# Nanobody design against a dinitrogenase iron-molybdenum cofactor biosynthesis domain-containing protein

Bacterial target sequence: MSERRVRIVARDLFFRAKLEAIARAAGWTVSPSGPAAIAVVELAGKSSLELVAELAGSGVAVLAFGPHVEGELLRAARLRGAEVVPNSKVEARLKELLSEEQGTGRKL

Starting nanobody, numbered sequentially along the chain: QVQLVESGGGLVQPRGSLRLSCAASGFTGIPIRVSWYRQAPGKEREMVSTIFIRDGETNYSDSVKGRFTISRDNAKNTVYLHMNSLKPEDTAVYYCNAASPTSNPWGQGTQVTVSS

Folding the sequences together gives this model.
């Protein structure tokens, strides 16, 4: 269903390109829409928070990111079910999420 | 096939406690995270708590922070939601959900009812 698919939603082309490259290097399929195990969402206002809530509510693991000085925006995303990191950490965190426990057949 | 089975729901008095279990079977890969969601009648499903499996980091909605604790038992392939200081507004069907590289299964839900 959502086999090794990551959805990347970012308006900043720099972040989008880097995150897509990270996902593809990890062997994941990148999609702007549709089913996914993980979604990476750039926080930029109310519409990004609505998307976070929708994705998380449908069972997608959401990694949201934004400027560390936007504390209220970051908190709002966290309340909607996302894991939230500042811009400076999103690349490293995505690498961790896409590389861990893939196909190992281990316990919860 | 991958299955999540919730249990532990029931009727409880306000300020009471309850432990929900989410037992997992059939996984071929380790989930990225396991979350508890809840849905009250007429309301949208909302996140309650999440645990990320590799590093054990946890997250809670504001409405439950300080009252609920998510934990896991790797030996039993089970994630728990420890619910303390329960309130009538916690009444809902509680679902567990896992996100893994190959699937994002949901459990069938377990009813929690908090009434005076």
């Amino acid at each position: 269903m959502s086999e090794r698919r990551v959805r990347i939603v970012a308006r900043d082309l720099f972040f989008r390109a880097k995150l897509e490259a990270i996902a593809r290097a990890a062997g994941w399929t990148v999609s702007p829409s549709g089913p996914a195990a993980i979604a990476v969402v750039e926080l930029a206002g109310k519409s990004s928070l609505e998307l976070v809530a929708e994705l998380a509510g449908s069972g997608v693991a959401v990694l949201a990111f934004g400027p560390h000085v936007e504390g209220e925006l970051l908190r709002a995303a966290r309340l909607r079910g996302a894991e939230v990191v500042p811009n400076s950490k999103v690349e490293a965190r995505l690498k961790e999420l896409l590389s861990e426990e893939q196909g190992t057949g281990r316990k919860l | 096939q991958v299955q999540l089975v919730e249990s532990g729901g029931g009727l409880v008095q306000p300020r009471g406690s309850l432990r929900l279990s989410c037992a997992a079977s059939g996984f071929t890969g380790i989930p990225i995270r396991v979350s508890w969601y809840r849905q009250a009648p007429g309301k949208e499903r909302e996140m309650v708590s999440t645990i990320f499996i590799r590093d054990g980091e946890t997250n809670y909605s504001d409405s439950v922070k300080g009252r609920f604790t998510i934990s896991r038992d790797n030996a039993k392939n089970t994630v728990y939601l420890h619910m303390n200081s329960l309130k009538p507004e916690d009444t809902a069907v509680y679902y567990c959900n896992a996100a893994s590289p190959t699937s994002n299964p949901w459990g069938q839900g377990t009813q929690v009812t908090v009434s005076s």

All structures here are models, and every effect on binding is predicted from them rather than measured.

## The CDR loops at the target's Gly59 and C-terminal tail

Between the parent sequence and the N97F+S100Q design, the better predicted binder is the parent. In CDR3, Asn97 rests against the target's Gly59, while Ser100 only grazes target Ala37. The variant cannot be placed reliably. Added bulk may crowd this surface, though neither swap is tested alone.

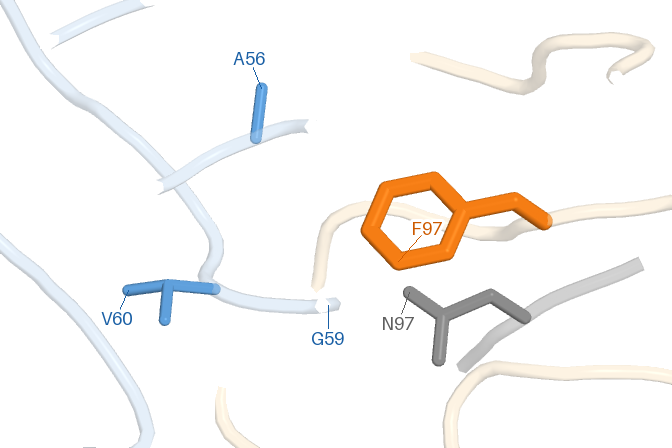
N97F near target Ala56, Gly59 and Val60, with the old side chain gray, the new one orange and target residues blue. Dashes in these pictures mark polar contacts in a single prediction; the text goes by what most predictions agree on, which may be fewer bonds.

I30L+F52Y is likely a wash. In CDR1, Leu30 trades Ile30's contact with target Glu101 for Arg106 and Leu108. In CDR2, Tyr52 lies against target Glu83 just as Phe52 does. The binder's Pro101, Asn104 and Trp106 lose hydrogen bonds, perhaps offsetting any gain, and the parent sequence stays.

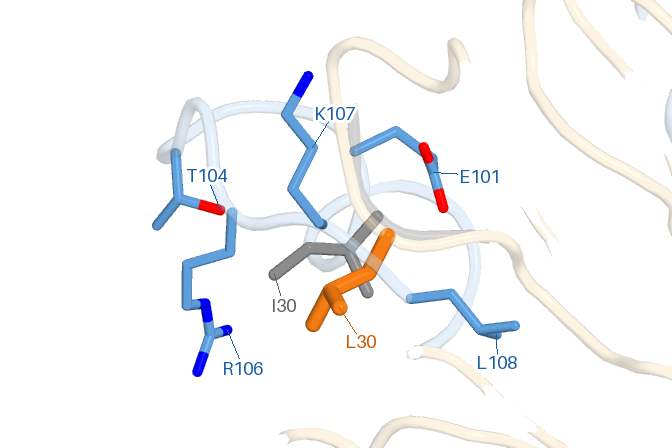
I30L beside target Glu101, Arg106 and Leu108.

With N104W, the predicted interaction with the target suffers badly. The small amide of CDR3's Asn104 hydrogen-bonds to the target backbone at Ala36 and Gly59. Tryptophan probably cannot reproduce that geometry or fit the space, and no dependable binding mode emerges.

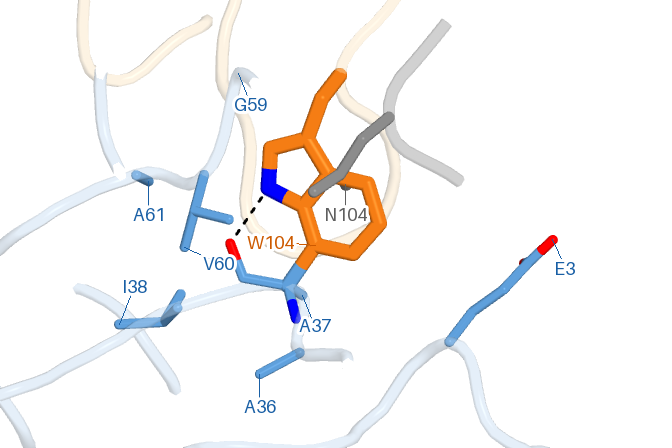
N104W with target Ala36, Ala37 and Gly59.

Following I53L, the modeled complex shows impaired binding. Ile53 in CDR2 touches Leu108 at the end of the target's tail, whereas the leucine variant has no well-defined placement. Both side chains are hydrophobic and equal in size, so the position of the branch may matter.

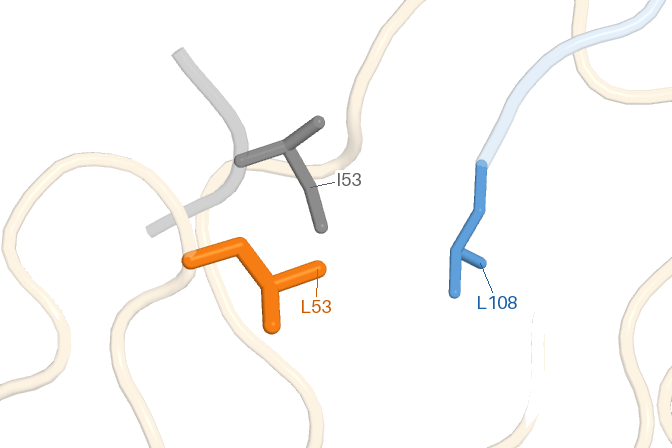
I53L next to target Leu108.

If you make R33L, predicted binding goes down sharply. Arg33 in CDR1 hydrogen-bonds to the backbone of target Gly59 and Val60 and leans on Ala61. Leucine has no side-chain donors for those bonds, which may be why the model cannot settle on a complex.

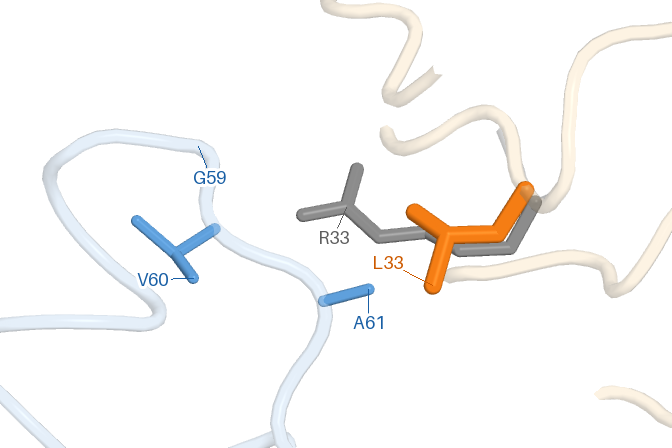
R33L facing target Gly59, Val60 and Ala61.

What G29T+I30L+S100G produces is essentially unaltered predicted binding. In CDR1, Thr29 meets target Glu101, which Gly29 only brushes, and Leu30 turns from Glu101 to Arg106. Gly100 remains marginal. The binder shifts, its Ile32 leaving target Ile38 for Glu83 and Leu97. These exchanges appear to balance, and the parent sequence is kept.

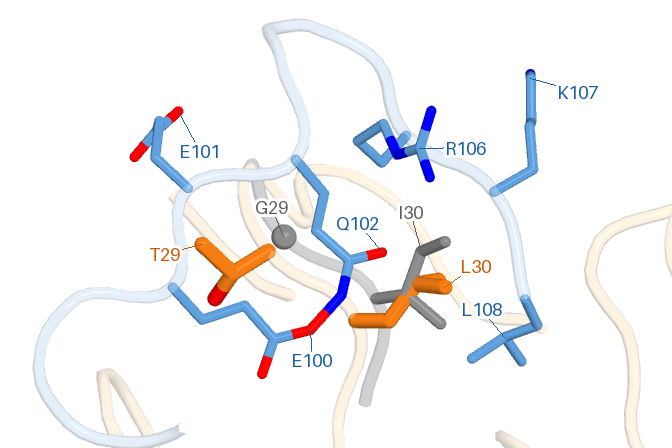
I30L and G29T near target Glu101 and Arg106, with the old binder laid onto the new pose.

## CDR1 and its neighboring loops

Of the parent sequence and the F27Y+V34Y design, the variant is predicted to bind far better, and it becomes the parent. Neither CDR1 tyrosine holds a steady target contact; nor does Phe27, and Val34 only skims target Leu108. Elsewhere, binder Tyr37 gains a hydrogen bond to the backbone of target Gly57 and Phe52 reaches target Ala82, while Ala24, Pro31 and Ile53 release the target's Leu108. The effect seems indirect, and the contacts do not explain its size.

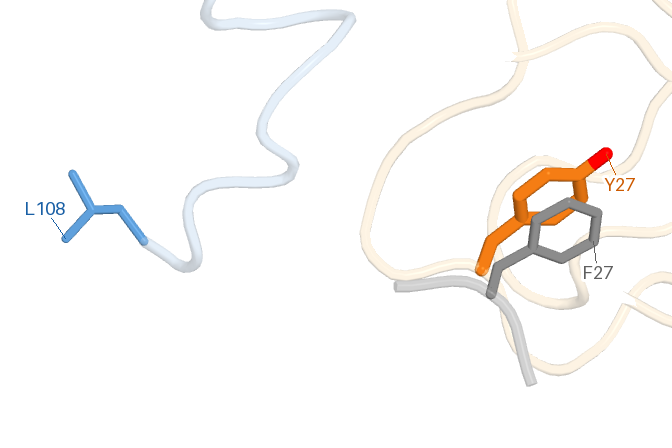
F27Y with target Leu108.

R33H+R54S+N104Q is likely a major setback. In the parent, binder Arg33 and Asn104 both bond to the backbone of target Gly59. Arg54 in CDR2 hydrogen-bonds to target Glu96 and Ser99 and forms a salt bridge with Glu101. The variant finds no credible placement. Each swap changes the reach of a polar group, so any could be responsible.

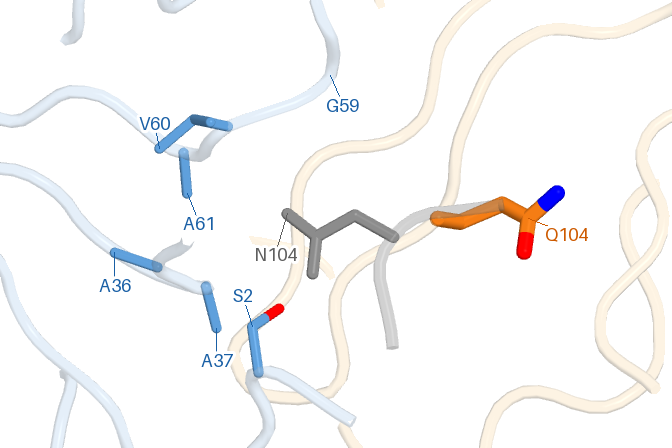
N104Q near target Ala37 and Gly59.

Under I30F, the predicted interaction suffers. Either side chain at this CDR1 position makes only glancing contact with target Gln102. The losses appear in CDR2, where Arg54 drops its hydrogen bonds to target Glu96 and Ser99, and Asp55 its salt bridge to target Arg93. The larger ring may disturb the neighboring loop.

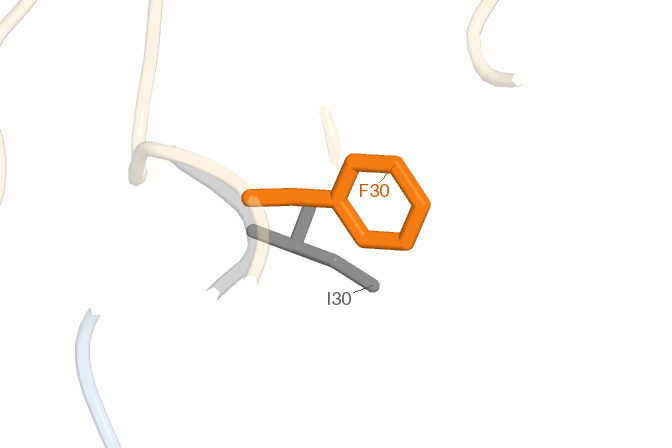
I30F with the old binder laid onto the new pose and no target residue close enough to draw.

## CDR3 and the target's Trp28

Following G26L+P101A+T102Y, the complex shows improved predicted binding, and all three swaps are carried forward. Ala101 gives up Pro101's backbone hydrogen bond to target Arg4, but keeps contact with target Trp28 and adds Ile38. Tyr102 also lies against Trp28, whereas Thr102 touches target Glu3. Leu26 in CDR1 just reaches target Thr104, where glycine has no steady contact.

The binder shifts too, bringing its Ile32 onto target Ala61 and Leu97 and moving Arg33's hydrogen bond from target Gly59 to Ala56. Better hydrophobic packing is a plausible cause, but no single swap can take the credit.

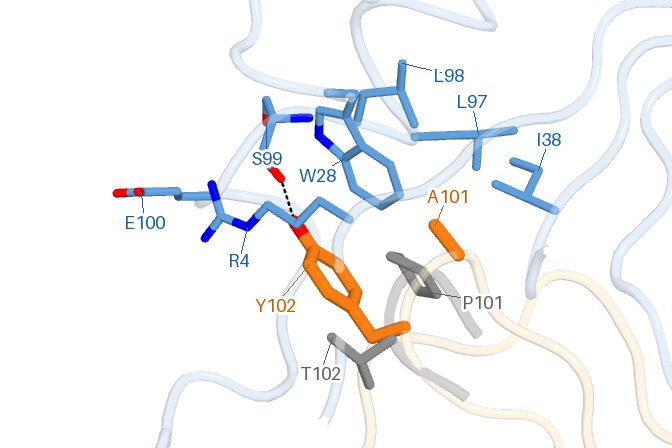
P101A and T102Y near target Arg4, Trp28 and Ile38, with the old binder laid onto the new pose.

If you make S100Y+A101Y, expected binding goes down steeply. The parent's Ala101 sits against target Trp28 and Ile38, with Ser100 at the edge of target Ala37 and Ala61. Adjacent tyrosines probably overfill this space, and the modeled complex becomes uncertain.

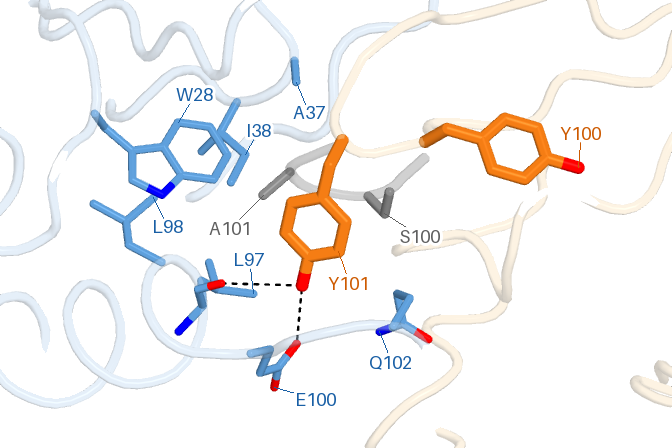
A101Y and S100Y beside target Trp28, Ala37 and Ile38.

What Y102R produces is much weaker predicted binding. Arg102 loses the tyrosine's contact with target Trp28 and merely brushes Glu3 and Gln102. The binder's Asn104 also loses its packing against target Ala37. This single swap suggests that an aromatic ring suits the site far better than a flexible, charged chain.

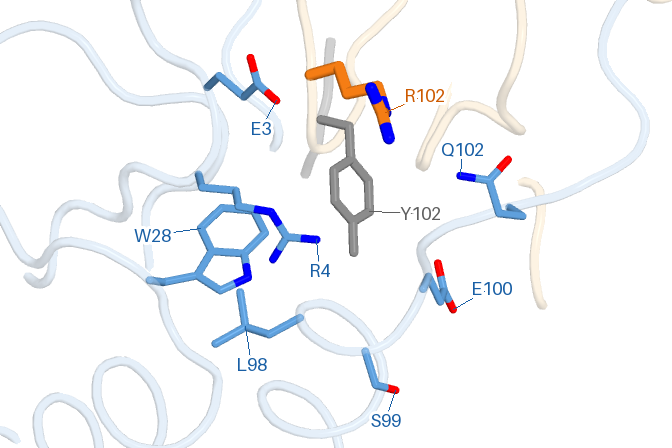
Y102R near target Glu3, Trp28 and Gln102.

## The loops along the target's Ala56, Ala61 and Glu83

Comparing the parent sequence with G29P+R33M, the parent is by far the better predicted binder. Its Gly29 lightly touches the target's tail from Gln102 to Thr104, and its Arg33 bonds to the backbone of target Ala56. Proline restricts the loop, and methionine, like leucine earlier, cannot donate that bond. Either could explain why the variant has no clear placement.

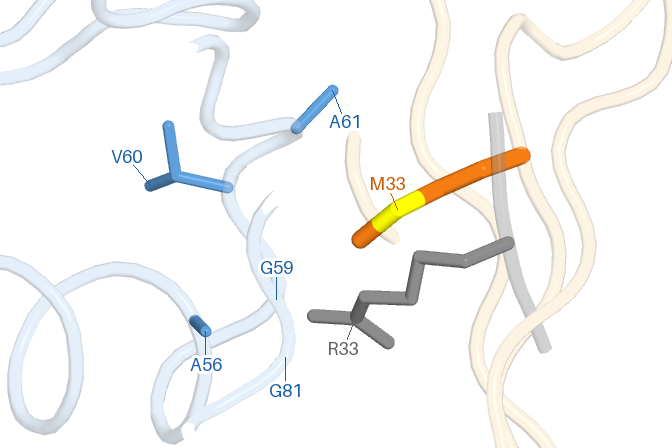
R33M with target Ala56, Gly59 and Val60.

L26F+A101P+N104P is likely a severe setback. Phe26 enlarges a residue that hardly meets the target, and Pro101 replaces the alanine against target Trp28 and Ile38. Pro104 removes the amide that bonds to the backbone of target Ala37 and Gly59. No trustworthy complex results. Earlier parents accommodate Pro101, making position 104 a reasonable but unproven suspect.

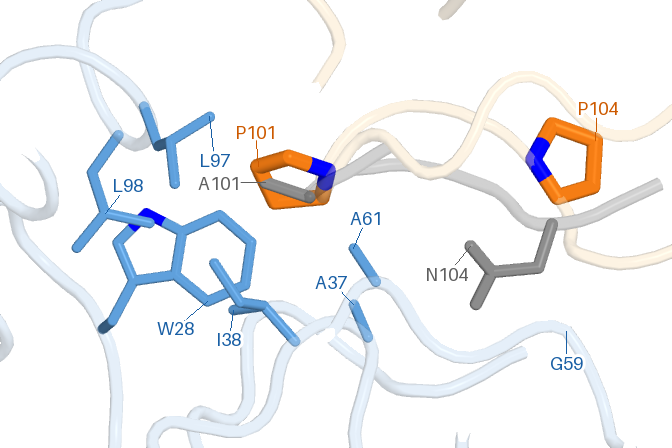
A101P and N104P near target Trp28, Ala37 and Gly59.

With R54Q+A99I, the modeled interaction suffers heavily. The parent's Arg54 now forms a salt bridge with target Glu83, despite lying against the like-charged Arg93, and its Ala99 in CDR3 touches target Ala61. The variant's position is unresolved. Lost charge, added bulk or both may be to blame.

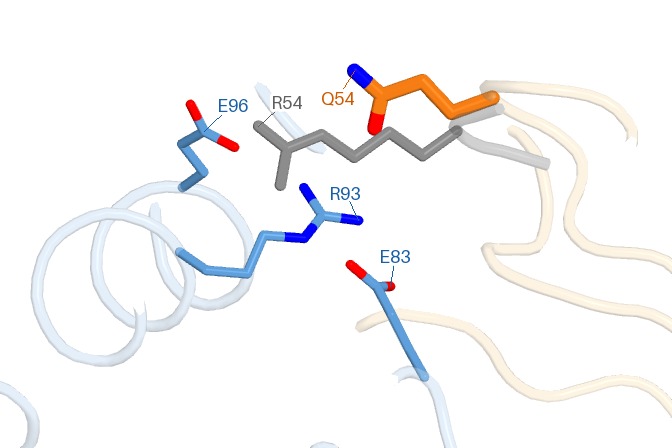
R54Q near target Glu83, Arg93 and Glu96, with the variant laid onto the earlier design's pose.

Following Y34V, the complex shows improved predicted binding, and the swap is kept. Neither residue at this CDR1 position contacts the target steadily. With valine restored, however, binder Tyr27 and Gly29 form backbone-to-backbone hydrogen bonds with target Arg106 and Gln102 respectively, and Leu26 meets target Gly105. Valine may let CDR1 line up with the tail. Tyr34 is therefore dispensable in this background, although it arrived with a large predicted gain.

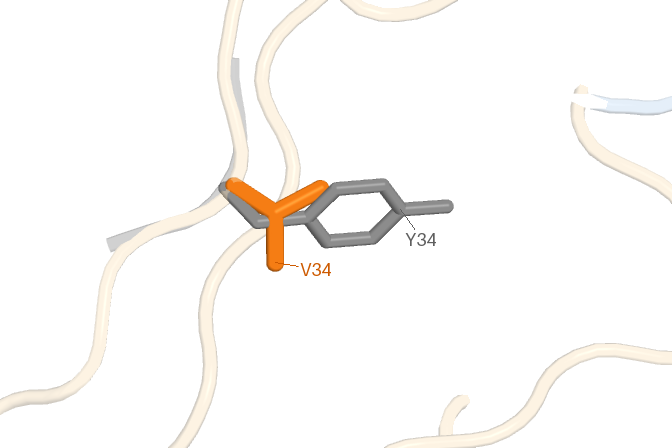
Y34V, with no target residue close enough to draw.

## What the target wants from a binder

The best design carries G26L+F27Y+P101A+T102Y and is predicted to bind far better than the start, with a confidently modeled interface.

Final sequence: QVQLVESGGGLVQPRGSLRLSCAASLYTGIPIRVSWYRQAPGKEREMVSTIFIRDGETNYSDSVKGRFTISRDNAKNTVYLHMNSLKPEDTAVYYCNAASAYSNPWGQGTQVTVSS

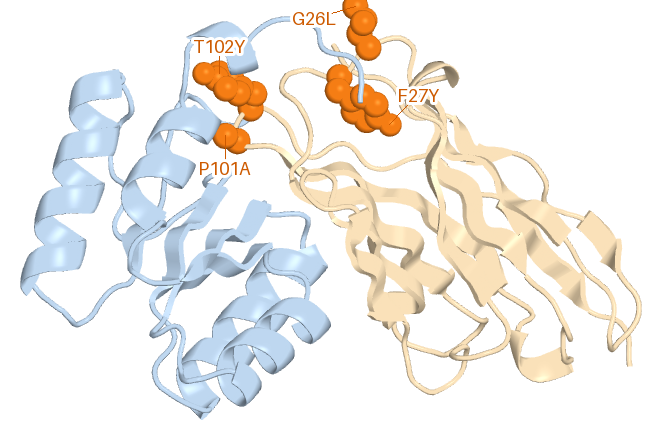
The whole final complex, with the target pale blue, the binder pale orange and side chains that differ from the start as orange spheres.

The predictions favor hydrogen-bond donors that reach the target's exposed backbone. Binder Arg33 serves target Ala56 and Val60, and binder Asn104 serves target Ala37 and Gly59. Every design replacing either fares much worse in the models.

At the target's Trp28 and Ile38, they favor a compact residue at binder position 101 beside an aromatic Tyr102. Binder Ala99 and Ile32 add nonpolar contact with target Ala61. In CDR2, Arg54 pairs with target Glu83 and Phe52 packs against it, while Asp55 and Glu57 pair with target Arg78.

Along the target's tail, the best model uses backbone bonds from binder Tyr27 and Gly29, keeps Val34, and gathers Tyr27, Pro31 and Ile53 around target Leu108.

The predictions argue against Phe30, Leu33, Leu53, Arg102 and Trp104 in the binder, each tested alone. Extra bulk across its positions 97 to 101, Pro29, Pro104 and loss of Arg54's charge also look unfavorable, though that evidence comes only from combined swaps.